Our starting design is a 94-residue minibinder that lays its first strand alongside a strand of its target, a bacterial pleckstrin homology domain-containing protein from a Vulcanimicrobiota bacterium. Every structure and binding effect here is a computed estimate, and none has been measured.

The target: MADIVIKDDQLDVKISLVDKLLGFHGSFHIPLAHVTNAFVSSFEDLELQYKLEGENFGFYKSVGVFANPEGLIFVDASGAGDVLVIETRGERFPRIAVQLPSDQDVNAVAHAITQRIPDSGPVE

The starting binder: EYYLVGRSFYKEGDTPKITFRYLDGDGNFLKKTYEIPEDLFDRMAEAMKKDDNDDEEDEKEFAKILLEILKNVGDKDDENIKAYMKYAEEIINN

The binder's V5, R7, F9 and K11 make backbone hydrogen bonds along the target's stretch from G58 to V65. Its second and third helices cover a greasy patch formed by the target's L17, V18, L21, L22 and F24. Each trial edits the best design so far, which we call the template.

We begin with F9->M/F29->L/Y84->V, and predicted affinity falls. In the template, F9 pairs with the target's strand, F29 rests on target V65, F66, A67 and L72, and Y84 on target F24. Removing three rings may cost too much packing, but the variant has no reliable pose to inspect.

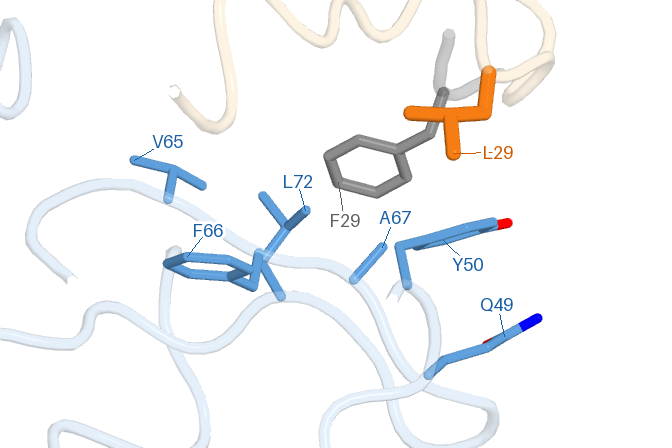
F29->L near target V65, F66, A67 and L72, with the old side chain gray, the new one orange and target residues blue. Only one of the repeated predictions is pictured each time, with dashes for its possible hydrogen bonds; the description keeps to bonds found in a majority of the models.

With K11->L/Y84->F, the modelled interface is likely worse than the template's. K11, in the first strand, bonds to target G58 through its backbone, which leucine could also do, and Y84 loses only its hydroxyl. The variant cannot be placed with confidence, and the old contacts don't explain why.

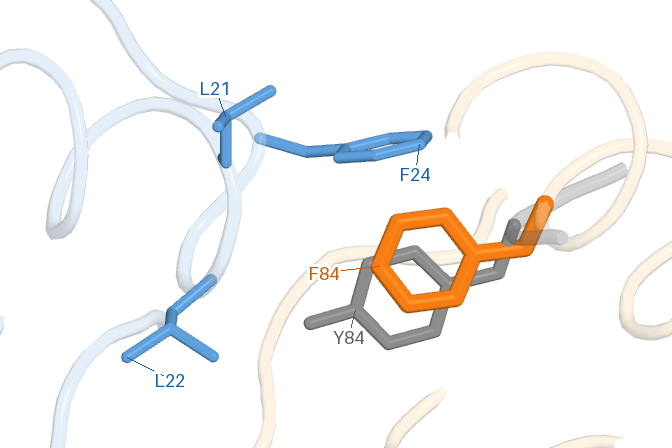
Y84->F beside target L21, L22 and F24.

The E12->G/D54->E/F62->L variant shows reduced predicted binding, with no dependable pose. The binder's E12 only grazes target E53, and its loop residue D54 lies against target L17. Its F62, in the second helix, spans target V18, L21 and L22, a patch that leucine may be too small to cover.

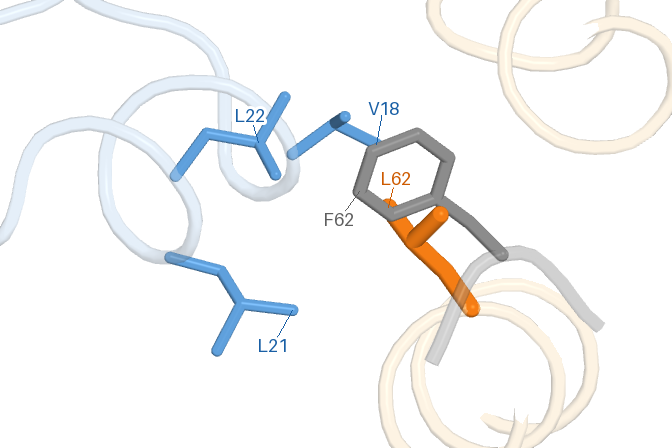
F62->L facing target V18, L21 and L22.

R7->I/L23->M makes for a far better binder in the prediction, and becomes the template. Isoleucine keeps the arginine's packing on target L22 and backbone bond to V63, and adds packing on F24 and a backbone bond to L22. A branched hydrocarbon plausibly suits this oily spot better than a charge. In the second strand, M23 reaches target L72, where leucine had no steady contact. The binder's R21 also gains bonds to the backbone of target V63 and V65, though the strand pairing loosens at target G58 and Y60. The two edits share the credit.

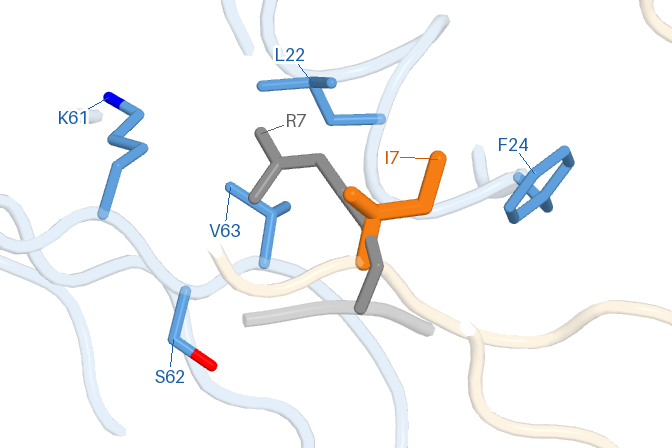
R7->I among target L22, F24, K61, S62 and V63.

If you make G6->N/F29->Y/K31->Y/D52->G, predicted binding goes down sharply. N6 bonds to the backbone of target V63, but its neighbors I7 and S8 lose their bonds to target V63 and S62, so a side chain here may crowd the paired strands. Y29 trades broad hydrophobic packing for target Q49 and a bond to A67's backbone. Y31 picks up target K51, while position 52 stays out of contact.

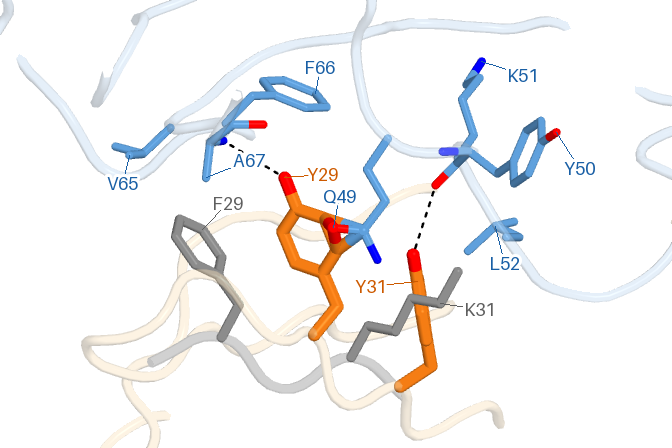
F29->Y and K31->Y near target Q49, Y50, K51, V65, F66 and A67.

Put R21->A/K31->Q into the binder, and expected affinity drops. Alanine still touches target F66 but cannot supply arginine's bonds to the backbone of V63 and V65, and Q31 merely brushes the target. The binder's I7 also loses its bond to target L22, and F62 its packing on L21, suggesting a looser fit overall.

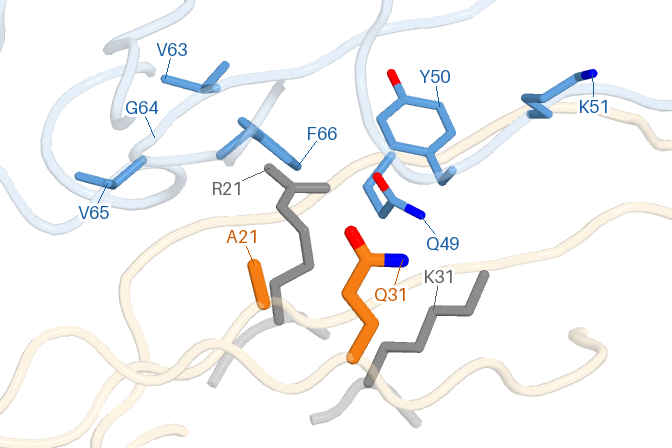
R21->A and K31->Q near target Q49, Y50, V63, V65 and F66.

For Y10->F/G27->D/N53->K, the computed interface is about as good as the template's, which we keep. Without its hydroxyl, ring 10 stays on target Y60 and shifts from E53 to L52. The binder's D27 reaches target L72, and its position 53 remains out of contact. R21 loses its bonds to the target's backbone, so either gains offset that loss or those bonds are not indispensable.

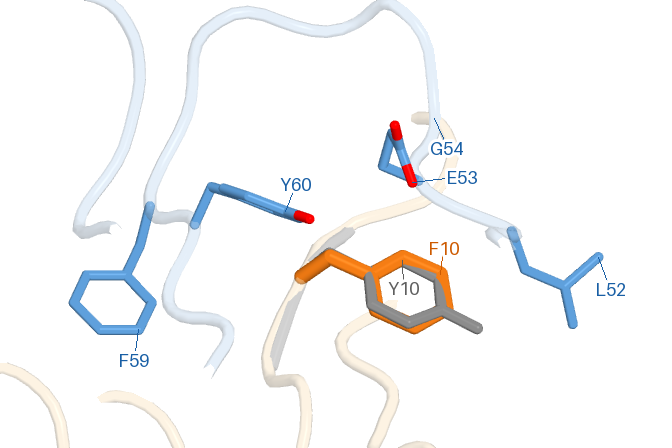
Y10->F beside target L52, E53 and Y60.

The V5->P/G6->T/E12->Q/F62->I variant shows greatly reduced predicted binding and no trustworthy pose. V5 pairs with target V65, and proline lacks the backbone NH that such pairing can use. T6 adds bulk between the strands, and I62 removes the ring from target V18, L21 and L22. Any of these might outweigh Q12's removal of a negative charge near target E53.

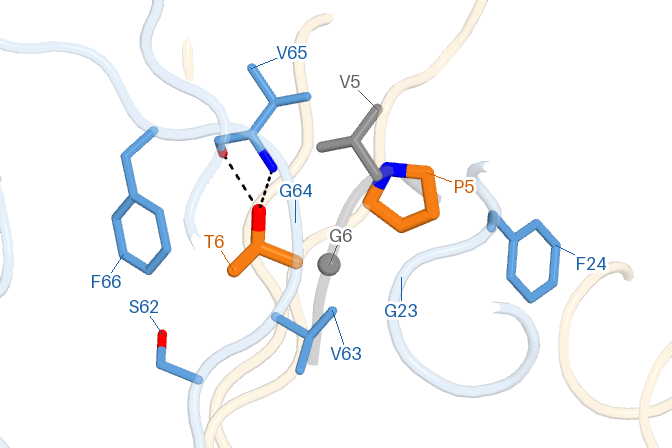
G6->T and V5->P near target F24, V63, G64 and V65.

F9->Y/E56->M/E59->L/A63->F makes for a much worse predicted binder. Y9 adds contact with target Y60 but leaves L22. In the second helix, M56 has no steady partner, L59 covers target L17 and V18, and F63 reaches L21. Meanwhile the binder's F62 loses that same L21, and its D54 lets go of target S16 and L17. The new hydrophobic groups may be displacing contacts that already fit.

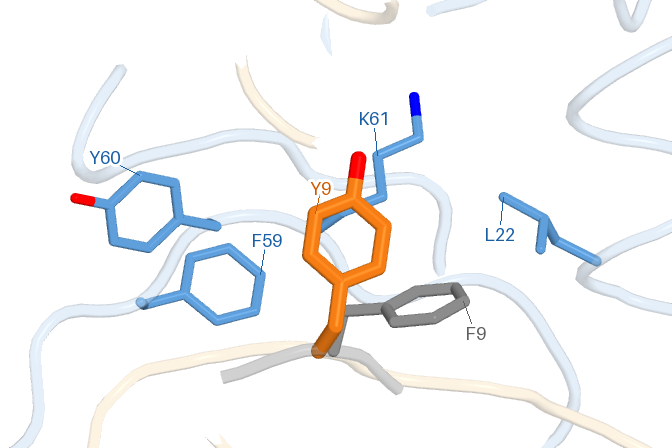
F9->Y among target L22, F59, Y60 and K61.

Make F41->I/D55->N/F62->Y, and modelled binding goes down. I41, in the first helix, still packs on target F59, and position 55 still only skims target L17. The clear change is at 62, where tyrosine keeps target V18 but loses L21 and L22, perhaps because a hydroxyl sits badly among leucines.

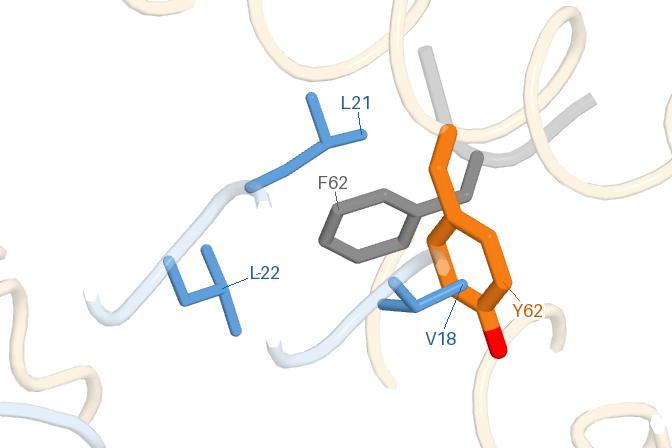
F62->Y facing target V18, L21 and L22.

When you put in Y10->F/F29->I/D51->E, predicted affinity rises, and this becomes the template. F10 keeps tyrosine's contacts with target E53 and Y60, and I29 actually gives up most of the old ring's packing. In the loop, the longer E51 reaches target M1 and hydrogen-bonds to S102, where aspartate had no steady contact. The binder's T19 also settles on target E53. The extra reach at 51 is a plausible source of the gain, but it is not tested alone.

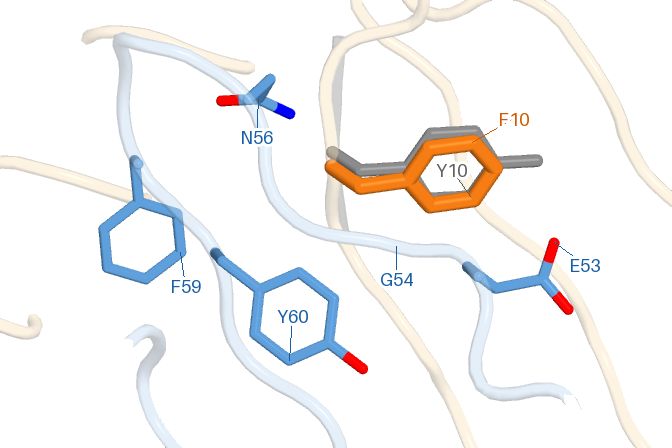
Y10->F beside target E53, F59 and Y60.

With M48->Q/N53->G/E59->M/Y84->I, the interface is likely far worse, and no convincing pose emerges. All four positions touch the target in the template. M48 packs on target F59 and K61, N53 on V18, and E59 on L17, while Y84 covers L21 and F24 and bonds to L21's backbone. A polar group at 48 and smaller residues at 53 and 84 could each weaken that cover.

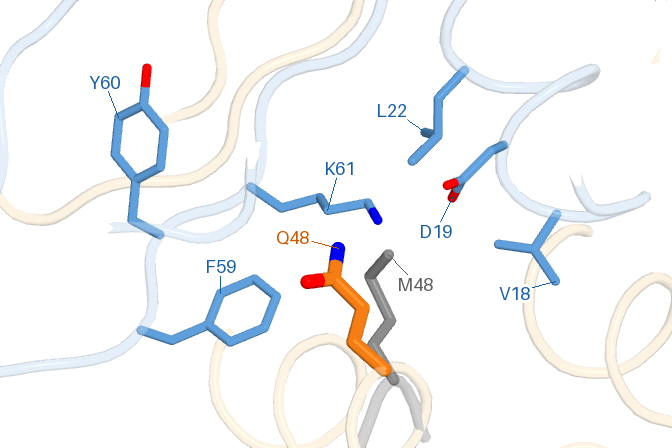
M48->Q, laid onto the earlier design's pose, near target V18, L22, F59 and K61.

The V5->I/K11->R/D54->N variant shows weaker predicted binding. I5 meets target V65 just as valine does, and R11 restores a backbone bond to target G58. But N54 loses aspartate's packing on target S16 and its bond to L17's backbone. A negative charge often suits the start of a helix, which may be the reason, though the binder's F10 and T19 also slip off target E53.

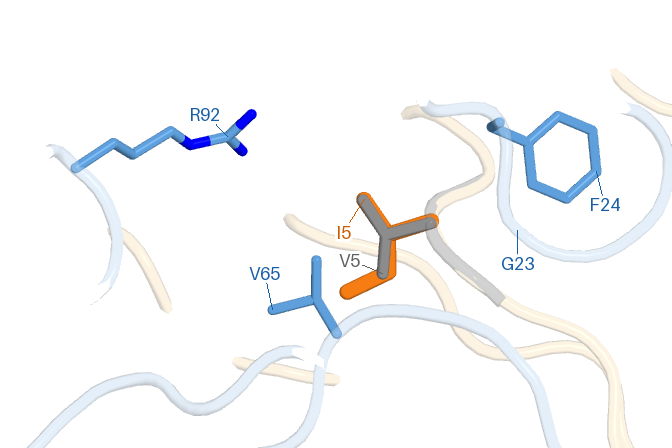
V5->I near target F24, V65 and R92.

S8->T/K11->L/M48->L/L66->M makes for a better predicted binder, and is carried forward. T8 keeps serine's bond to target S62 and, with its added methyl, also packs on Y60. L11 packs on target G58 and bonds through its backbone to N56, where lysine barely made contact. L48 adds target L22 to F59 and K61, whereas M66 withdraws from target L21. The binder's T19 and N53 gain bonds to target E53 and V18, respectively. Notice that K11->L also appeared in a losing pair, so a group's outcome is no verdict on each member.

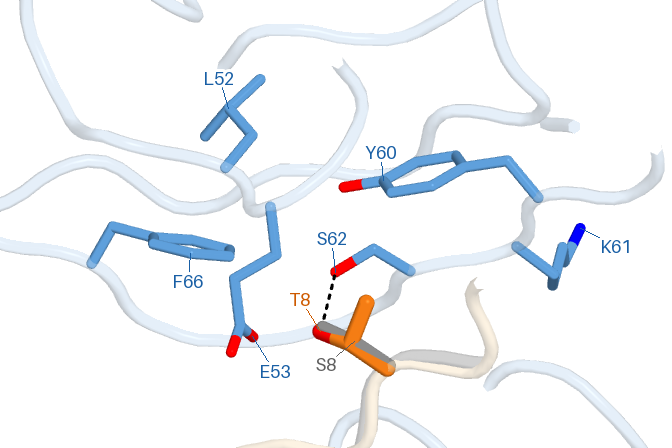
S8->T among target E53, Y60, S62 and F66.

If you make R21->K/N53->G/E56->A/D58->E, expected binding goes down steeply, and the pose becomes uncertain. The binder's E56 and D58 are only marginal contacts. Lysine, however, may be unable to bridge the backbone of target V63 and V65 as arginine's forked tip does, and glycine at 53 removes a side chain that rests on target V18.

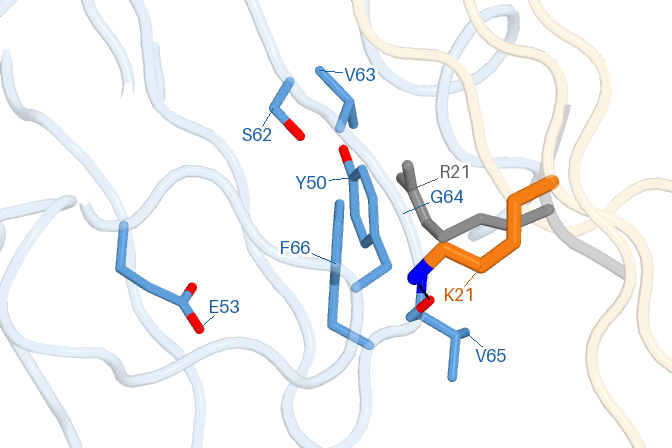
R21->K near target V63, G64, V65 and F66.

Put in L11->T/R21->L/A45->W, and predicted affinity falls a long way. T11 bonds to target G58 and packs on Y60, and the bulky W45 lies on target Y60 where alanine touched F59. L21 in the binder keeps target F66 but has no side-chain donors for V63 and V65. As with alanine at 21, the binder's I7 loses its bond to target L22, hinting that arginine helps seat the strand.

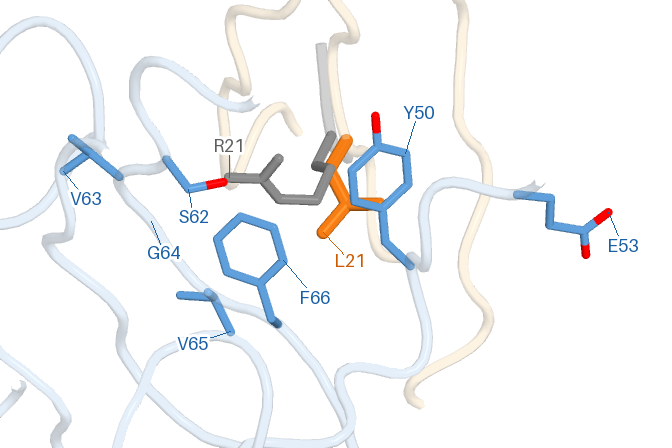
R21->L near target V63, G64, V65 and F66.

For E12->Y/M23->E, the modelled interface is likely worse than the template's. Y12 moves from a glancing contact with target N56 to packing on E55. E23 exchanges methionine's packing on target L72 for a salt bridge with R92, and the binder's L48 loses target L22. A surface salt bridge competes with water and may not repay the lost hydrophobic contact.

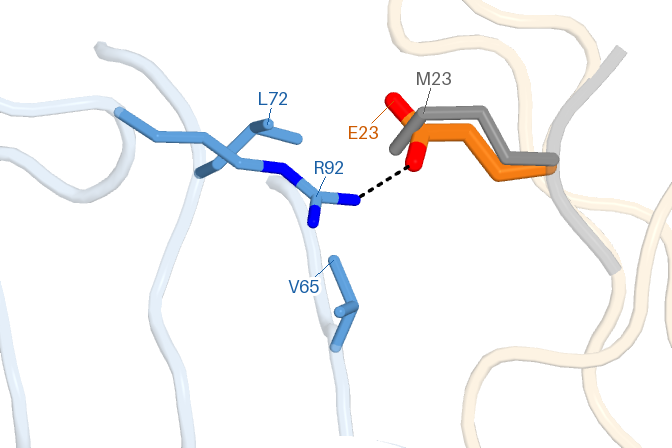
M23->E near target V65, L72 and R92.

The best design overall is therefore the template carrying R7->I/L23->M, Y10->F/F29->I/D51->E and S8->T/K11->L/M48->L/L66->M. It is predicted to bind far better than the starting design, with a confidently modelled interface.

Its sequence: EYYLVGITFFLEGDTPKITFRYMDGDGNILKKTYEIPEDLFDRMAEALKKEDNDDEEDEKEFAKIMLEILKNVGDKDDENIKAYMKYAEEIINN

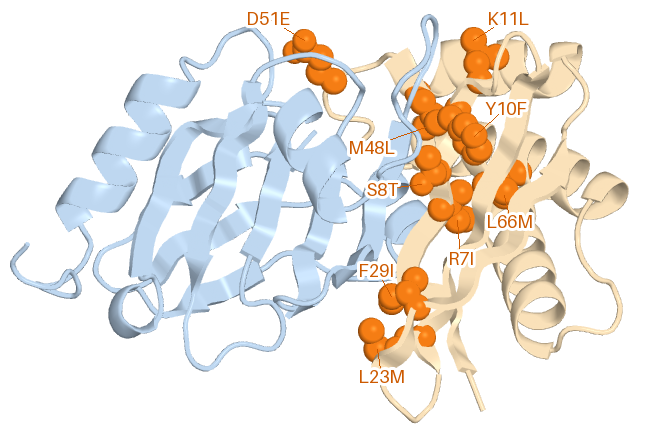
The whole final complex, with the target pale blue, the binder pale orange and side chains that differ from the start as orange spheres.

So what does this target want? The predictions favor a binder strand that pairs with its K61, V63 and V65, using valine at binder position 5, glycine at 6, isoleucine at 7, threonine at 8, phenylalanines at 9 and 10, and leucine at 11. They favor hydrophobic cover for the target's V18, L21, L22, F24 and F59, supplied by the binder's I7, F9, F41, L48, F62 and Y84, with M23 on target L72. Around that core they favor polar groups with specific partners: the binder's R21 for the backbone of target V63 and V65, T19 for E53, E51 for S102, N53 for V18, and D54 for the backbone of L17.

They argue against proline or added bulk where the strands pair, polar replacements at binder positions 23 and 48, and extra hydrophobic bulk at 45 or 63. Every variant that replaces the binder's R21, D54, F62 or Y84 is predicted to bind worse. Since edits always come in groups, treat these preferences as leads to test one at a time.